The binder covers an edge of acyl dehydratase from Gammaproteobacteria, where a β-strand runs beside a short helix and loop near the N-terminus. Nothing here was measured: all structures and effects on binding are computational predictions.

Target sequence: MTKSLQDLQVGENLGESRWVTIDQPLIEQFADCTRDRQWIHVDEERCRRESPYGQPIAHGFLALSLLPGLLYELISPPGEGYALINYGLEQVRFLEAVRSGDEIRLEAALDGIQQKQSGTLYRINCAARIHHREKPALAAALLVLCAELKP

Starting minibinder, 91 residues: GNIEKFMILFLVLKALYGRKSDKEIEAIANKLMSQADIRVYRNIDTGKLDVVINVGKNTIEIFFSDKKNPEDSKLLKEAIKRSGAKIGERR

Structure prediction before any mutation:
Amino acid sequence: MTKSLQDLQVGENLGESRWVTIDQPLIEQFADCTRDRQWIHVDEERCRRESPYGQPIAHGFLALSLLPGLLYELISPPGEGYALINYGLEQVRFLEAVRSGDEIRLEAALDGIQQKQSGTLYRINCAARIHHREKPALAAALLVLCAELKP
Amino acid sequence: GNIEKFMILFLVLKALYGRKSDKEIEAIANKLMSQADIRVYRNIDTGKLDVVINVGKNTIEIFFSDKKNPEDSKLLKEAIKRSGAKIGERR
């Protein structure tokens, strides 16, 4: 059984999530909801002619936006009376393009804990791996605040 | 010395792992003693002490609140004082 963030020791490896396929319909949905329809993400014909990848690629932010959901598959919910809040990000680097049809997964480890007046802040070192590729799609620290709920 | 270092580490861990017993906290503290590097700062904005513990590349940072654990906060301040640790300043 997985542990909640509150039970993790600093340095603990959280492991890897399941693989998630980043297909063109998903990229199109993200493009629409974010109003980012740049041709390299959505114009398949132009990508074939002009893109160094020969096909559409996912937005870097699509891959980044998936990480919290994948993280929540690696940890148990917080104890009663607490909520997890995405507090911020640190040192986000987009390293490799995720091509339409690629699979990604999260690799995560807890590398810092900071007690704040509003709760406990967990710094989680994240990489989004691309299946069959050596270089990750991105690396980032995800800051998650575990805060007490008010009645 | 080692006694003061252990007490600081124990109290920090106790504040972070309120759902663990004192015995469990003691076991964790003992495991971390040789790895832990403890530094203390006065936060210039709040006037409160921040305790920063590095365990290899990993970091634990806390400040103590008298609201939840006034006796533990007092013990922490006493352990820091007895340790002779230099107290830095930061935001």

The binder's third strand pairs with the target strand from Asp111 to Gln115, while the loop after its first helix meets target Gln6, Asp7 and Leu8. Each design mutates the binder and is compared with its parent, the best design so far.

Ile60Leu alters a third-strand residue that rests against target Val10. The design is level with the parent by the score and is not carried forward. Leu60 touches target Val10 and Ile113, and binder Tyr17 gains contacts with both, but binder Asn58 loses target Asp111. These shifts appear to bring no net benefit.

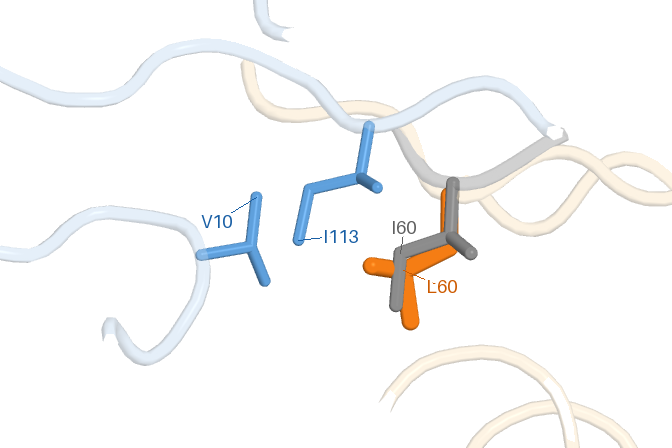
Ile60Leu, with the old side chain in gray, the new one in orange, and target Val10 and Ile113 in blue. Throughout, dashed lines are the polar contacts of just the one model drawn; only those that persist from model to model count as bonds in the text.

Tyr17Ile replaces a loop residue that lies against target Leu8 and hydrogen-bonds to its backbone. By the score, this design is far inferior. No reliable complex is predicted, plausibly because isoleucine has neither the reach of the ring nor its hydroxyl.

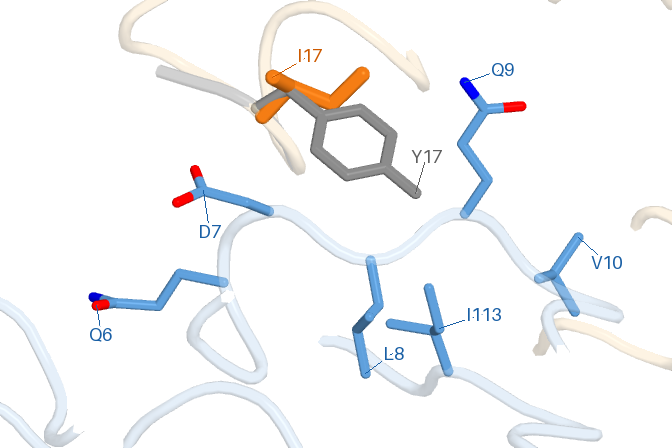
Tyr17Ile overlaid on the parent's pose, with target Gln6 to Val10 and Ile113.

Glu61Trp changes a third-strand residue that pairs with the backbone of target Ile113 and Gln115 and touches Gln114. The result is inferior by the score, and the binder's placement is uncertain. A bulky indole may fit poorly beside the polar Gln114.

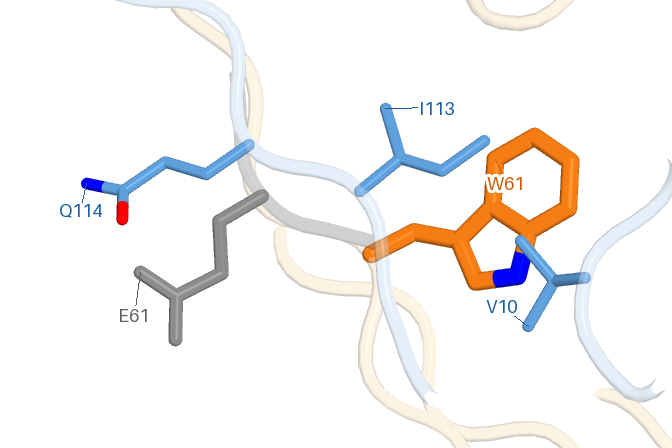
Glu61Trp beside target Val10, Ile113 and Gln114.

Early in the same strand, Asn58Phe replaces a side chain that contacts target Val10 and Asp111. The design is inferior by the score and has no dependable binding geometry. A small polar residue probably suits the neighboring carboxylate better than a phenyl ring does.

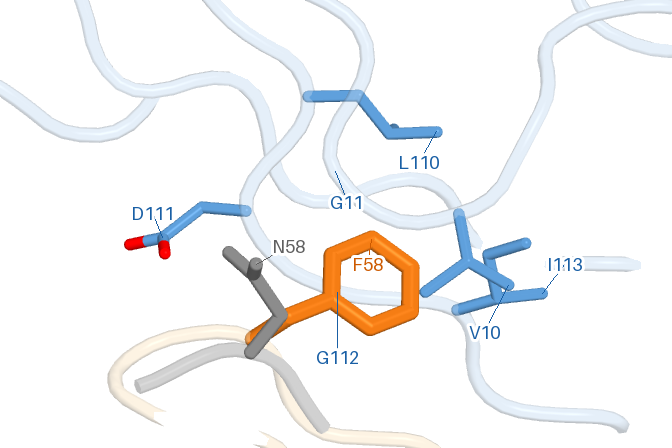
Asn58Phe with target Val10, Gly11 and Leu110 to Ile113.

Lys20Gly removes a loop side chain that only grazes target Asp7. This design proves far inferior by the score, with no well-defined complex. So slight a contact does not explain the loss, though glycine may loosen the loop carrying binder Tyr17 and Arg19.

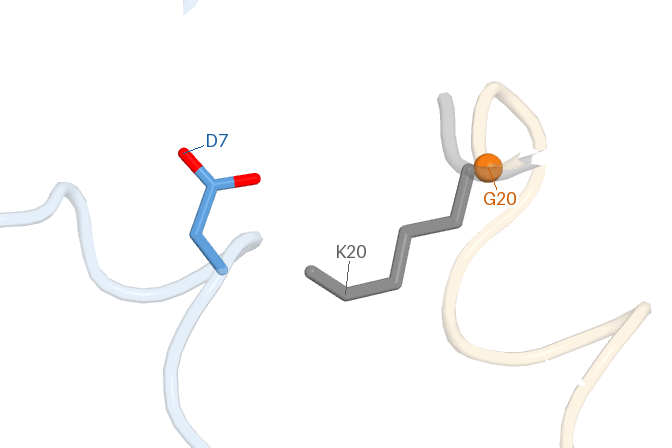
Lys20Gly superimposed on the parent's pose, near target Asp7.

Tyr17Val/Glu61Lys/Ile62Met/Phe63Ile changes the loop contact with target Leu8 and three strand residues lying along target Ile113 to Gln117. The combination is far inferior by the score and cannot be placed reliably. Losing the tyrosine may be enough to account for this, but the effects cannot be separated.

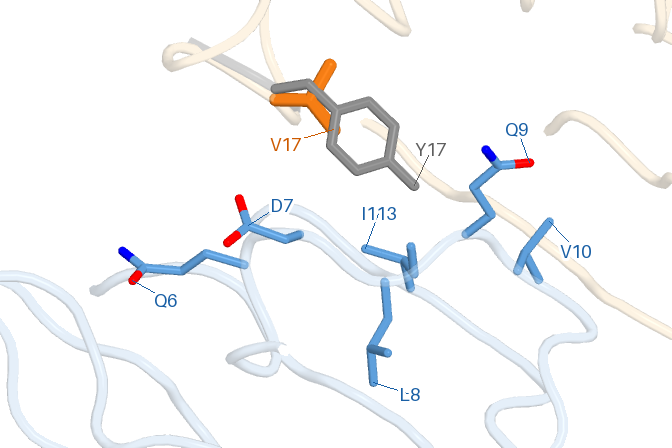
Tyr17Val laid onto the parent's pose, with target Gln6 to Val10 and Ile113.

Thr59Ala shortens a strand residue whose backbone pairs with target Asp111 and Ile113. By the score it is inferior to the parent, and its contacts are unresolved. Alanine can form the same backbone bonds, so the cost may lie in its weaker preference for β-structure.

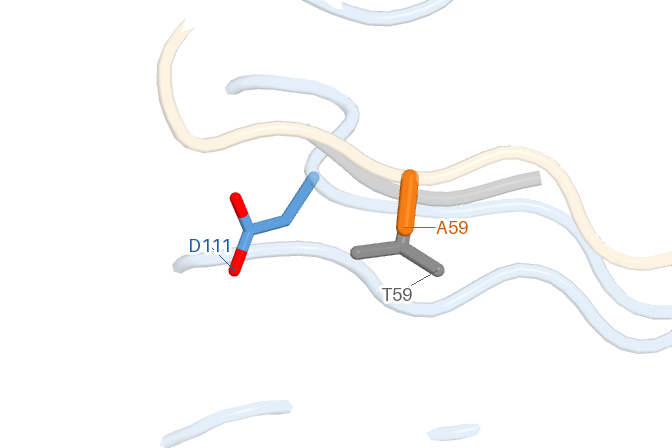
Thr59Ala next to target Asp111.

Leu16Phe/Ile60Val/Glu61Arg/Ile62Ala alters a first-helix contact with target Ile113, along with strand contacts to target Val10 and Ile113 to Gln115. The design is far inferior by the score. No trustworthy complex emerges, and no single mutation can be blamed.

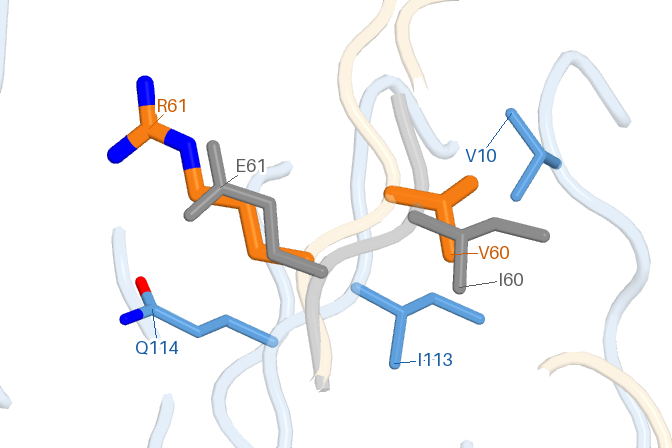
Glu61Arg and Ile60Val with target Val10, Ile113 and Gln114.

Tyr17Thr puts a smaller hydroxyl-bearing residue in place of the tyrosine that bonds to target Leu8. The outcome is far inferior by the score, again without a settled placement. A hydroxyl alone seems insufficient, presumably because the ring carries it to the target backbone and supplies packing.

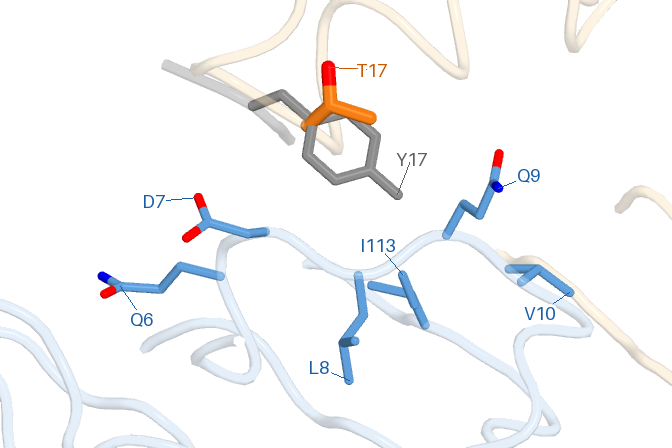
Tyr17Thr with target Gln6 to Val10 and Ile113.

Glu4Ala/Tyr17Glu/Asn58Pro/Ile60Leu changes a first-helix residue with no lasting target contact and three that touch target Leu8, Val10 or Asp111. By the score the set is far inferior, and its binding mode is undefined. Removing the tyrosine and placing proline in a strand are both plausible causes.

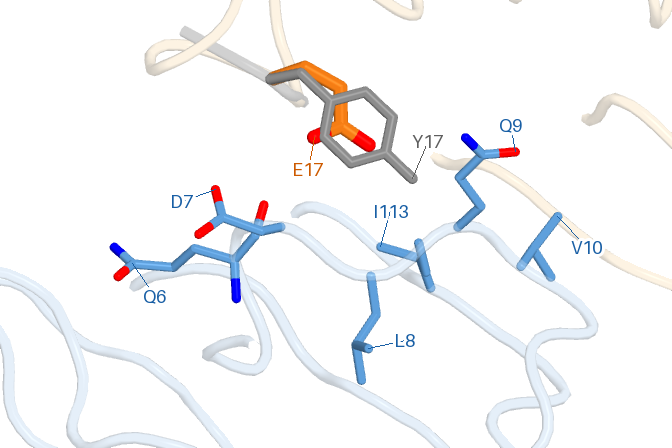
Tyr17Glu overlaid on the parent's pose, beside target Gln6 to Val10 and Ile113.

Phe63Glu replaces a third-strand ring that lies across target Gln115, Lys116 and Gln117. This design is superior by the score and becomes the parent. Glu63 gives up that packing but pairs with the backbone of Gln115. Longer strand pairing may explain the gain, perhaps helped by a negative charge near Lys116.

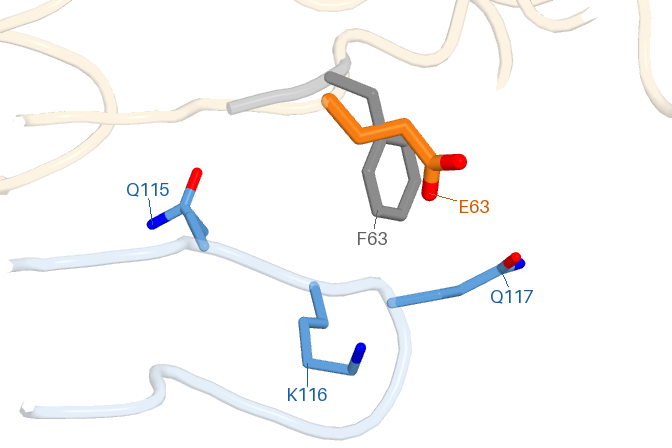
Phe63Glu alongside target Gln115, Lys116 and Gln117.

In the second helix, Leu32Phe enlarges a residue that makes no consistent target contact. The result is superior by the score, and the mutation is kept. Phe32 reaches target Val10, suggesting that the ring extends the hydrophobic interface. Binder Leu16 also gains contact with target Gln115, while binder Lys20 and Lys31 hydrogen-bond to the target's Asp7 backbone and Gln9, respectively.

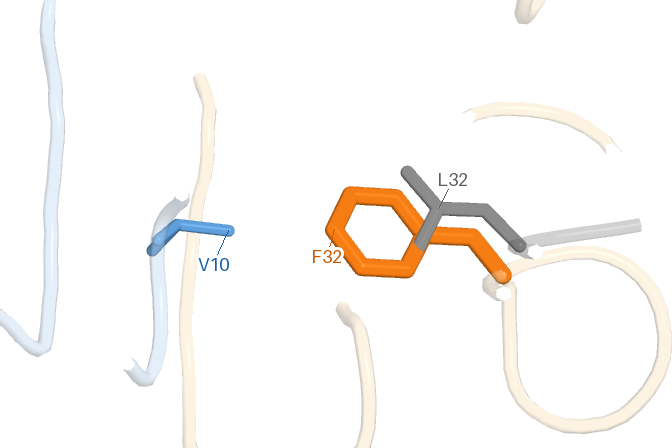
Leu32Phe near target Val10.

Ile28Met/Lys31Glu/Val55Ile/Glu63Phe changes two second-helix residues that contact target Gln9, a second-strand residue without a regular partner, and the glutamate now bonded to the backbone of target Gln115 and Gln117. The combination is superior by the score, so all four carry forward. Met28 and Glu31 maintain the Gln9 contacts, joined by binder Tyr17 and Phe32, and Ile55 brushes target Val10. The restored Phe63 lies against target Gln115 and Lys116 while keeping a backbone hydrogen bond to Gln115. Binder Leu16 and Asn58 lose target Gln115 and Gly11, respectively. Closer enclosure of Gln9 may help, but no mutation is tested alone.

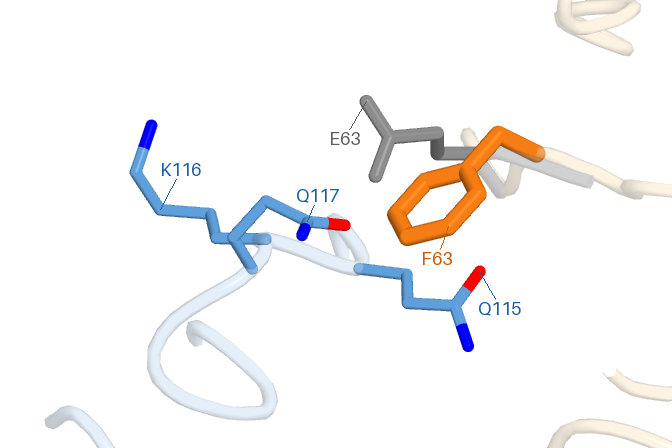
Glu63Phe with target Gln115, Lys116 and Gln117.

Ile62Ala trims a third-strand side chain that touches target Gln115. By the score this design is superior, and it becomes the parent. Ala62 still meets Gln115, and binder Leu16, Tyr17 and Phe63 gain target Gln115, Ile113 and Gln117, respectively, although Tyr17 leaves target Gln9. The smaller residue may let its neighbors settle closer. The same mutation appeared earlier in a far inferior combination, which shows how little a group reveals about each member.

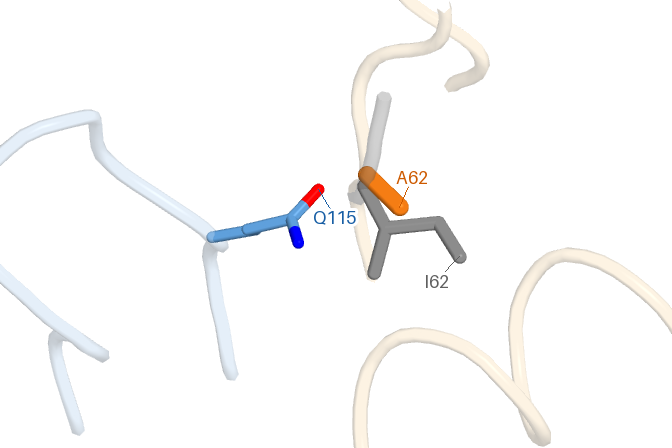
Ile62Ala beside target Gln115.

Glu61Asp shortens the residue that pairs with target Ile113 and Gln115 and, in this parent, both touches and hydrogen-bonds to Gln114. The design is inferior by the score and is set aside. Asp61 keeps the pairing and packing but loses the bond to Gln114, probably for lack of reach. Binder Tyr17, Lys48 and Asn58 also lose target Ile113, Gln117 and Val10, respectively.

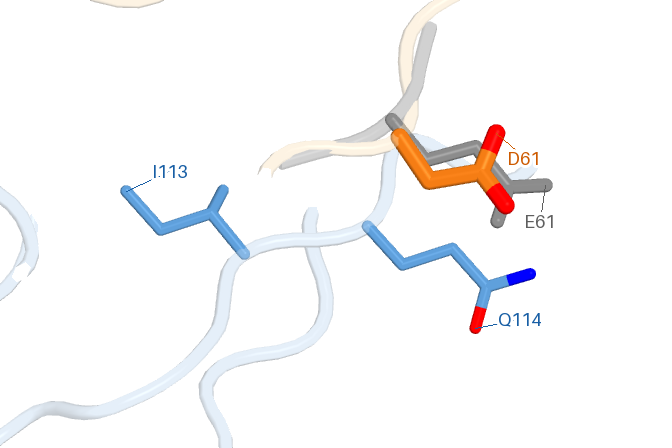
Glu61Asp with target Ile113 and Gln114.

The best design overall carries Ile28Met/Lys31Glu/Leu32Phe/Val55Ile/Ile62Ala. It is far superior to the start by the score, and its interface is predicted with confidence.

Its sequence: GNIEKFMILFLVLKALYGRKSDKEIEAMANEFMSQADIRVYRNIDTGKLDVVINIGKNTIEAFFSDKKNPEDSKLLKEAIKRSGAKIGERR

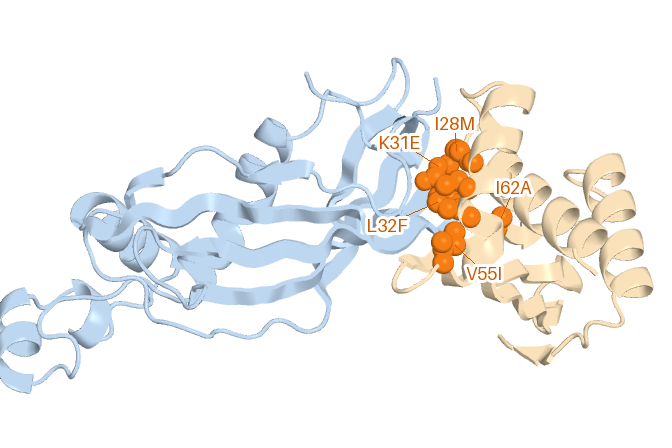
The final complex, with the target in pale blue, the binder in pale orange, and side chains that differ from the start as orange spheres.

Against this target, the predictions favor a binder strand paired with target Asp111 to Gln115. That strand does best with a small polar Asn58, a strand-forming Thr59, isoleucine or leucine at 60, a Glu61 long enough to reach target Gln114, and a small Ala62. Binder position 63 accepts glutamate or phenylalanine, with a backbone hydrogen bond to target Gln115 in the higher-ranked designs. Beside the strand, the predictions favor binder Tyr17 against target Leu8, an aromatic Phe32 on target Val10, and second-helix contacts around target Gln9. They disfavor replacing the binder's Tyr17, introducing glycine at 20, placing bulky aromatics at 58 or 61, and shortening Thr59 or Glu61.